Side-chain changes in a nanobody designed against PH0828

The starting design is a nanobody (VHH) modelled against a largely helical surface of PH0828, a putative gamma-glutamylcyclotransferase from Archaea. Every structure and binding outcome here comes from computation, not experiment.

Target sequence: MSYKEKSVRIAVYGTLRKGKPLHWYLKGAKFLGEDWIEGYQLYFEYLPYAVKGKGKLKVEVYEVDKETFERINEIEIGTGYRLVEVSTKFGKAFLWEWGSKPRGKRIKSGDFDEIR

Starting nanobody: ELQLVESGGGLVQAGGSLTVSCAASGRTSGLITIGWSRQAPGKERELVAGILASGEIHYADTVKGRFTISRDNAKNTLYLQMNSLKPEDTAMYYCAAVIRNRNGRLIEYWGQGTQVTVSG

In silico complex, binder last:
Amino acid sequence: MSYKEKSVRIAVYGTLRKGKPLHWYLKGAKFLGEDWIEGYQLYFEYLPYAVKGKGKLKVEVYEVDKETFERINEIEIGTGYRLVEVSTKFGKAFLWEWGSKPRGKRIKSGDFDEIR
Amino acid sequence: ELQLVESGGGLVQAGGSLTVSCAASGRTSGLITIGWSRQAPGKERELVAGILASGEIHYADTVKGRFTISRDNAKNTLYLQMNSLKPEDTAMYYCAAVIRNRNGRLIEYWGQGTQVTVSG
């Protein structure tokens, strides 16, 4: 079985980004690069919330194996995020958006790195 | 509900060793990850070492083989043993944890940091 058949592309905008505490879950994943995606607004109160709306969202795009994807998905779904597919300059990728009304302050830039 | 307090930082000569500690108080159930980050003056904060919920341990490539992370669950204390220290290791060292609370929300907790300065 080829590694390409098991590879999953994801786009992350929050606690999984480089330097953020959940990033250890991406150790060993192939980093493809950064991108900005349209159609999202970013909010923050203890957690980042990406919700559909006019705006831009800074993402990091990775290729991960199926096991890594399933571990991340379990964490994100259990928190209340929902899995969607978005277009990036590296191809289509899965992203965990917030499917409910967000809480907290809007991060107008769309870049979670503004939150230390 | 979780507090993290780092200690053990100080001045050490290059090639020396130092252990920093992070005392956790309050609720620790629901742990997703706990670990160490550092920030040198004028630089971005970077991950140093971490322990996942599974017990799996990871290190940044720049410290692998020199630093050892460990945890004493009876004392709710996280340690970072730093050997073969270099001036490039000079930074404020922060303990951080991600906890899933009773409502299913993930919450980040950070300590105030402890300064490690490596001279020579």

Numbering runs sequentially along each chain, without an antibody scheme. The nanobody's CDR1, CDR2, framework and part of CDR3 gather around the target's Pro21, Leu22, Trp24 and Tyr25. Binder Glu56 and Asp61 form salt bridges with target Arg71 and Lys27, respectively, while CDR3 extends to a second target patch that includes Leu47, Ile75 and Thr79. Each round is compared with the reference, the best design up to that point.

What does L106W do in CDR3? It is predicted to weaken binding greatly. Leucine rests against target Leu47 and Thr79, whereas the tryptophan variant cannot be placed reliably. The rigid ring may be awkward to accommodate here.

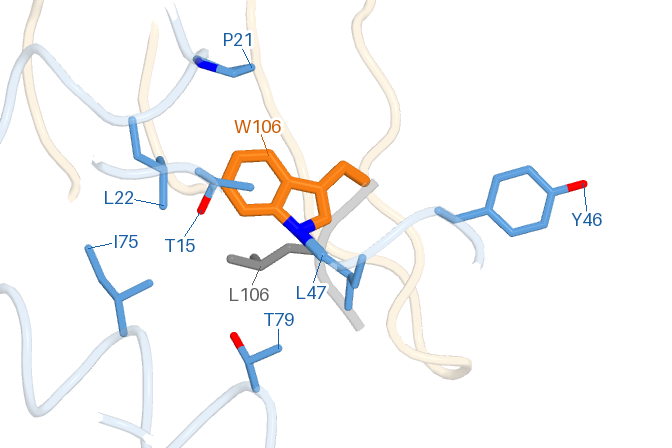
L106W near target Leu47, Ile75 and Thr79, with the old side chain gray, the new one orange and target residues blue. In every panel, a dashed line is a polar contact in that particular model; a bond that most other predictions lack is treated as absent in the text.

How do T33S, G50E and I107L fare together? They are computed to be highly unfavorable. In the reference, binder Thr33 meets target Pro21, Gly50 grazes target Trp24, and Ile107 lies against target Tyr46. The variant has no dependable pose. Glutamate may crowd the tryptophan, but its effect is not isolated.

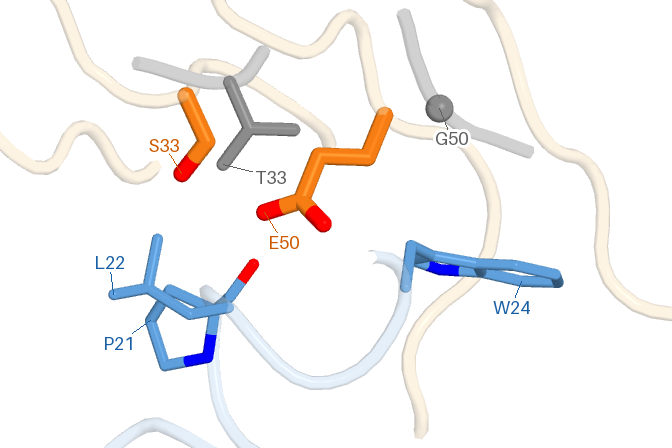
T33S and G50E beside target Pro21, Leu22 and Trp24.

What follows from H58G in CDR2? The change is predicted to be damaging. Histidine lies against target Trp24 and Lys27, and glycine leaves the docking uncertain, probably because it has no side chain to cover that surface.

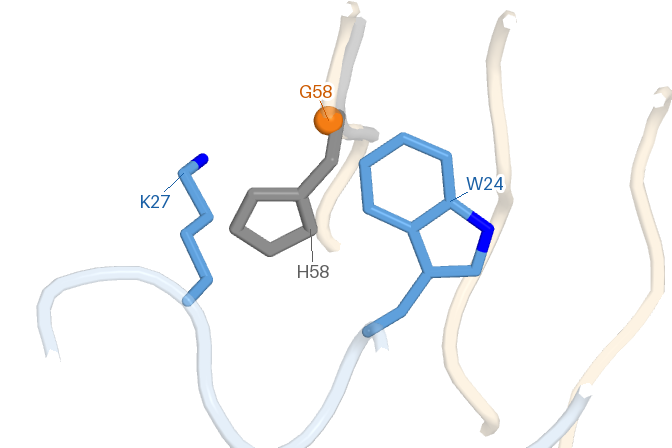
H58G with target Trp24 and Lys27.

What about Y59N, R100K and G104S? The set is predicted to be tolerated, without gain, so the start remains the reference. Binder position 59 keeps its hydrogen bond to target Lys27, which uses the backbone. Lys100 loses arginine's hydrogen bonds to target Ile75, Gly78 and Thr79, though it and Ser104 both touch that threonine. Elsewhere one salt bridge forms and another disappears, so gains and losses may cancel.

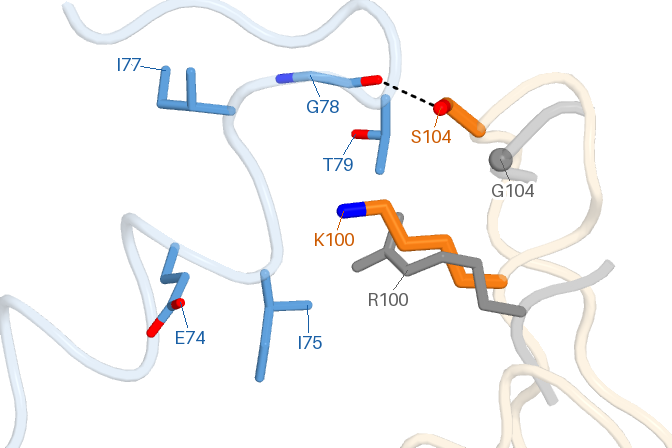
R100K and G104S near target Ile75, Gly78 and Thr79.

How does L106R compare? It is predicted to strengthen binding and becomes the reference. Arginine retains leucine's packing against target Leu47 and Thr79, reaches Ile75, hydrogen-bonds to Thr15 and Thr79, and forms a salt bridge with Glu76. Its hydrocarbon stem and charged tip seem to suit this mixed pocket, outweighing some lost packing at target Leu22.

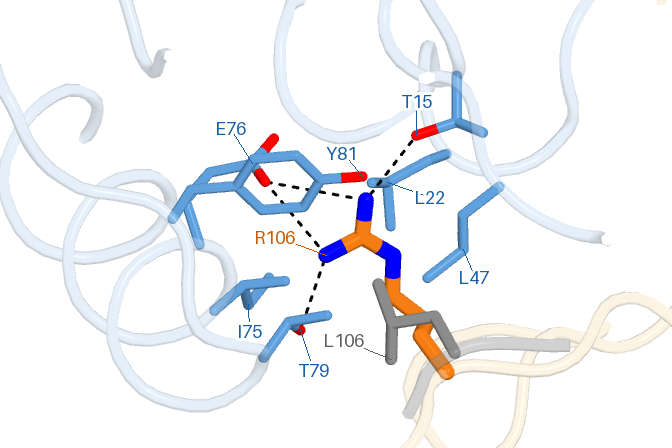
L106R among target Thr15, Leu47, Glu76 and Thr79.

What happens next door with R105L? This is computed to be favorable and is carried forward. Arginine has no consistent partner here, and leucine only brushes target Leu47. Binder Arg100 regains its hydrogen bond to the backbone of target Gly78, so the benefit may come indirectly, through the way CDR3 sits.

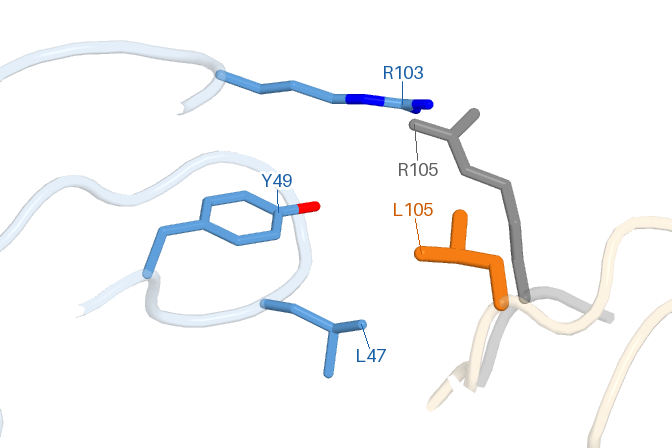
R105L near target Leu47, Tyr49 and Arg103.

Where do L52I, G104M and R106D lead? Together they are predicted to be severely damaging. Binder Leu52 ordinarily covers target Trp24 and Tyr25, and Gly104 skims target Gly78 and Thr79, but this variant has no trustworthy placement. A likely contributor is aspartate, which puts a negative charge where arginine pairs with target Glu76.

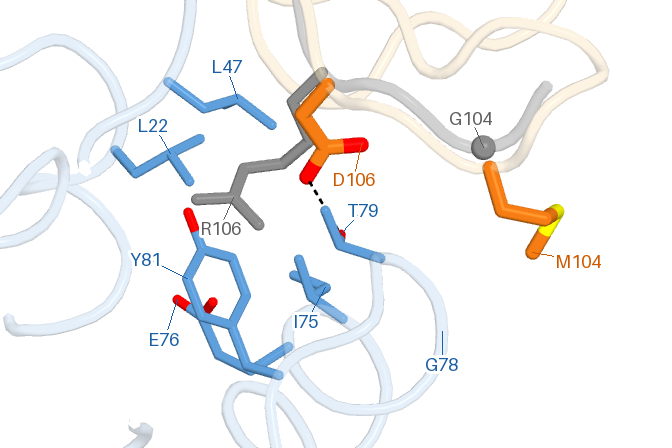
R106D and G104M near target Glu76, Gly78 and Thr79.

What comes of I32L, T33V and G104K? The trio is predicted to be advantageous, and all three enter the reference. In CDR1, Leu32 shifts its packing from target Tyr25 and Ile75 to Leu22, keeping the backbone hydrogen bond to Tyr25. Valine replaces threonine's hydroxyl with a methyl and touches target Leu22 and Trp24 as well as Pro21. Binder Lys104 leans on target Thr79, while Arg100 lets go of target Gly78 and Thr79. Better nonpolar coverage is a plausible cause, though no single change can take the credit.

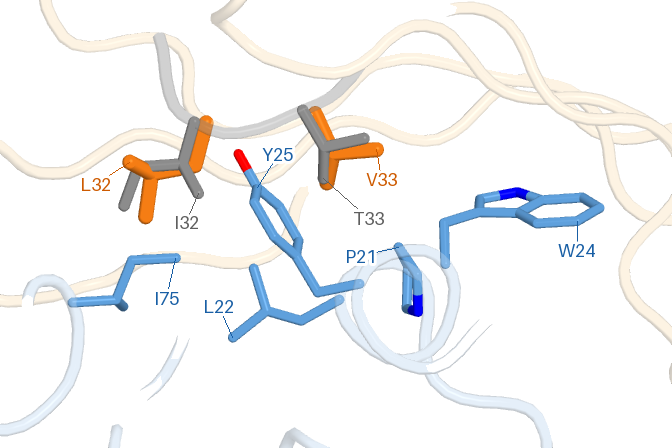
T33V and I32L with target Pro21, Leu22, Trp24 and Tyr25.

What is the effect of R106W? It is predicted to weaken binding. Tryptophan spreads across the target pocket, reaching Leu22 and Tyr81 and keeping a hydrogen bond to Thr15. It gives up the Glu76 salt bridge and arginine's hydrogen bond to Thr79, and broader packing apparently cannot repay that loss.

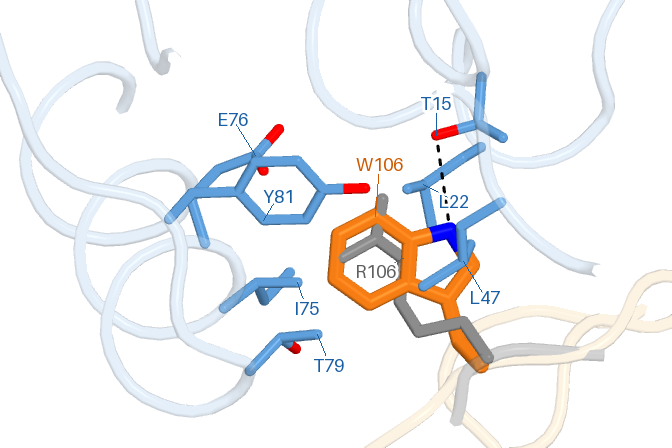
R106W among target Thr15, Glu76, Thr79 and Tyr81.

How does the design respond to H58N, R106L and E108D? The combination is computed to be strongly unfavorable. Asparagine still meets target Trp24 and Lys27, but leucine forfeits arginine's polar bonds, and aspartate scarcely reaches target Pro21. The loss at binder position 106 probably matters, given the earlier result for the reverse change.

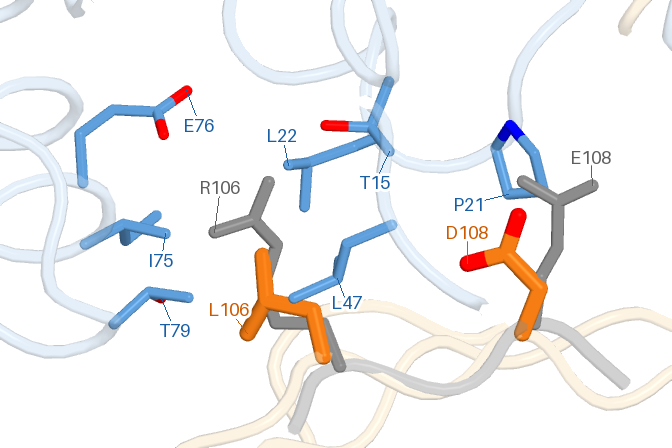
R106L and E108D near target Pro21, Glu76 and Thr79.

What does L52Y bring to CDR2? It is predicted to weaken binding sharply. Leucine fits against the rings of target Trp24 and Tyr25, while tyrosine yields no reliable complex. A longer, flatter side chain may not fit there.

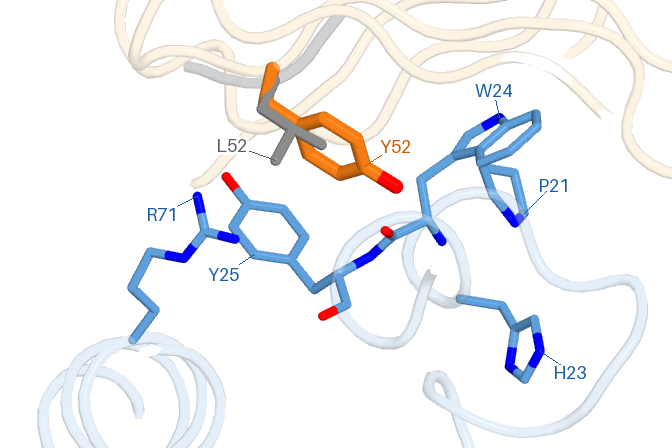
L52Y laid onto the earlier design's pose, near target Trp24 and Tyr25.

And G50L? This change is predicted to be very damaging. Glycine makes only glancing contact with target Trp24, and with leucine the binding geometry becomes uncertain. What looks like spare room may be clearance that the tryptophan needs.

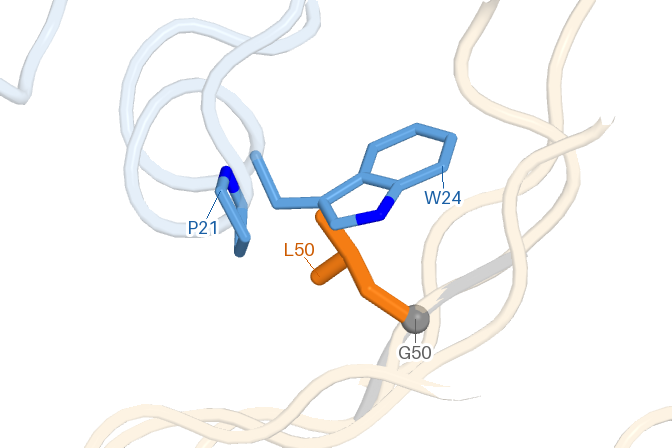
G50L laid onto the earlier design's pose, beside target Pro21 and Trp24.

How does E108D behave alone? It is computed to be unfavorable. Both acids touch target Pro21, so the local contacts do not explain the result. Binder Glu44 comes close to target Asp113, which might add repulsion.

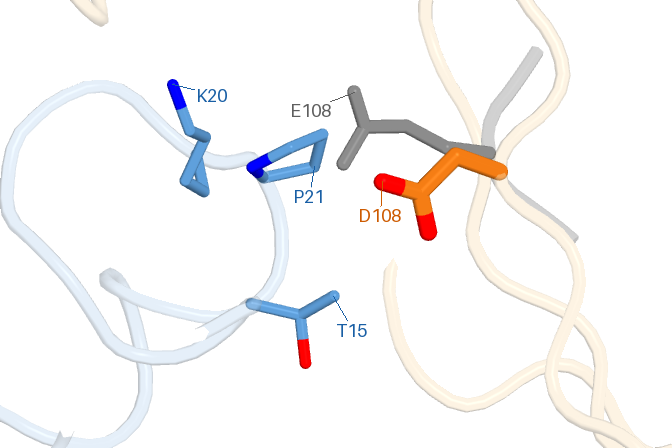
E108D with target Thr15, Lys20 and Pro21.

What do V33L, S54R and E56R do as a set? They are predicted to weaken binding substantially. Leu33 extends its packing to target Tyr25, but binder Leu52 loses target Trp24. Arg56 gives up glutamate's salt bridge to target Arg71. Arg54 pairs with target Glu74, yet brings positive charge near that same Arg71, which serine only grazes. Both repulsion and crowding could contribute.

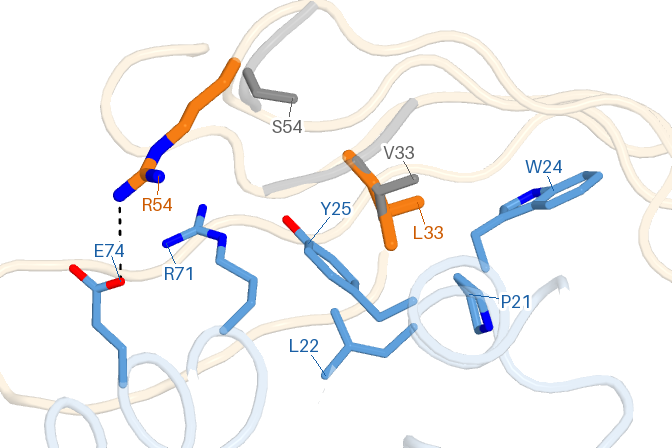
V33L and S54R near target Trp24, Tyr25, Arg71 and Glu74.

How does E108W turn out? It is predicted to be damaging. The ring reaches beyond target Pro21 to neighbors including Lys20, Phe44 and Phe112. Meanwhile binder Leu32, Val33 and Ala96 lose their respective contacts with target Leu22, Trp24 and Pro21, suggesting that the added bulk disturbs the central packing.

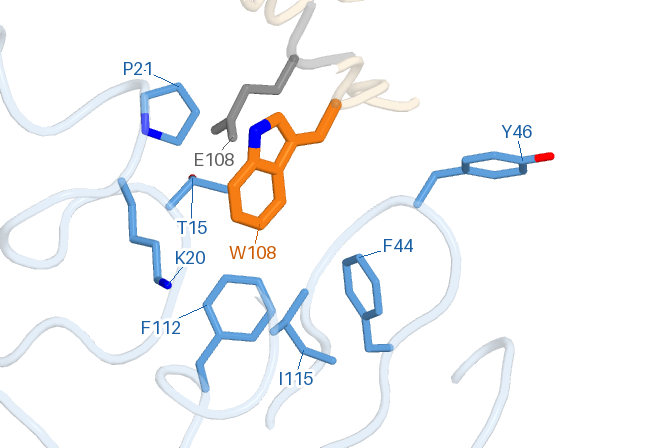
E108W among target Lys20, Pro21, Phe44 and Phe112.

What results from K104N? It is predicted to be tolerated, with binding about level, and the reference keeps lysine. Packing against target Thr79 fades to a light touch on Gly78 and Thr79, so that contact appears to contribute little.

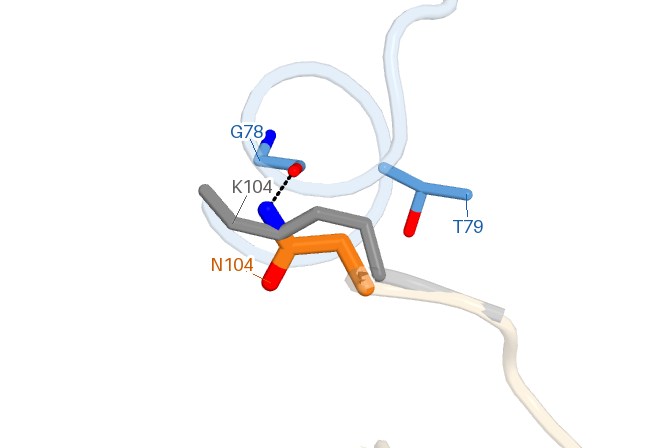
K104N beside target Gly78 and Thr79.

What about V33F in CDR1? This is computed to be markedly unfavorable. Phenylalanine keeps target Pro21 and Trp24 but misses Leu22, and binder Leu47 and Ala96 come away from target His23 and Pro21. The ring may wedge the surfaces apart.

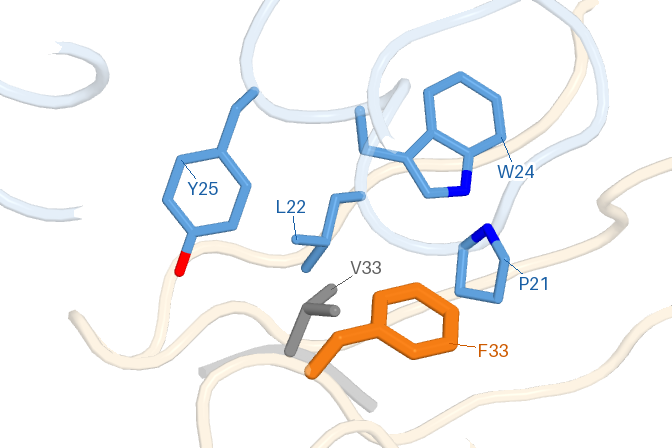
V33F with target Pro21, Leu22 and Trp24.

How does L105I compare with the reference? It is computed to be neutral, and leucine stays. In the reference, leucine rests on target Leu47, whereas isoleucine has no lasting contact. This fits the idea that binder position 105 matters for something other than direct packing.

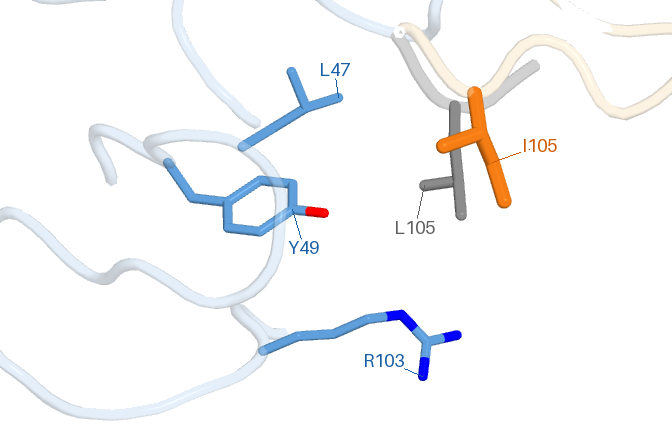
L105I near target Leu47, Tyr49 and Arg103.

What happens with G50F? It is predicted to weaken binding greatly. Phenylalanine contacts target Pro21 and Trp24, but binder Ala96 and Val33 lose their hold on those same residues. As with glutamate and leucine here, a side chain seems to obstruct close approach.

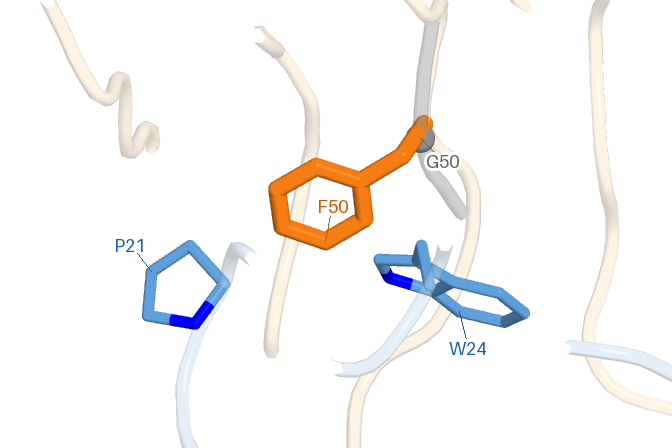
G50F beside target Pro21 and Trp24.

The best design overall carries I32L, T33V, G104K, R105L and L106R, and is predicted to bind far better than the start, with a confidently modelled interface.

Its sequence: ELQLVESGGGLVQAGGSLTVSCAASGRTSGLLVIGWSRQAPGKERELVAGILASGEIHYADTVKGRFTISRDNAKNTLYLQMNSLKPEDTAMYYCAAVIRNRNKLRIEYWGQGTQVTVSG

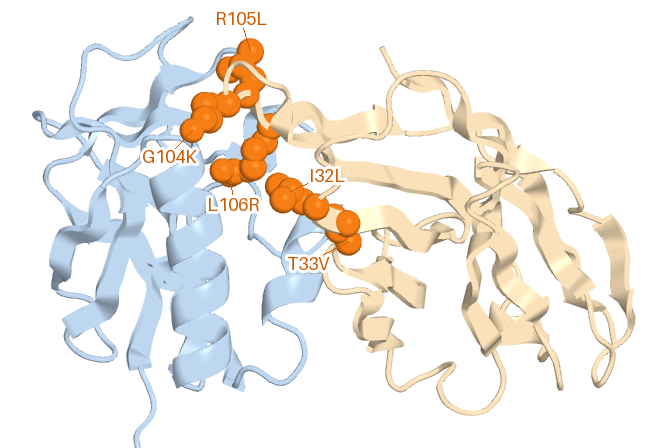
The whole final complex, with the target pale blue, the binder pale orange and side chains that differ from the start as orange spheres.

The predictions favor a close, mostly nonpolar fit around the target's Pro21, Leu22, Trp24 and Tyr25. On the binder, that means leucine at 52, histidine at 58 and glycine at 50, with Leu32 and Val33 supported as part of a combined change. Binder Ala96, Val98 and Trp110 complete the cover, and glutamate at 108 is preferred to aspartate or tryptophan.

At the second patch they favor binder Arg106, which combines packing with polar bonds to target Thr15, Glu76 and Thr79. Binder position 105 accepts leucine or isoleucine, and 104 accepts lysine or asparagine. Acids at binder positions 56 and 61 complement target Arg71 and Lys27. The predictions argue against adding a side chain at binder position 50, placing aromatic bulk at 33, 52, 106 or 108, and, less certainly, bringing positive charge near target Arg71.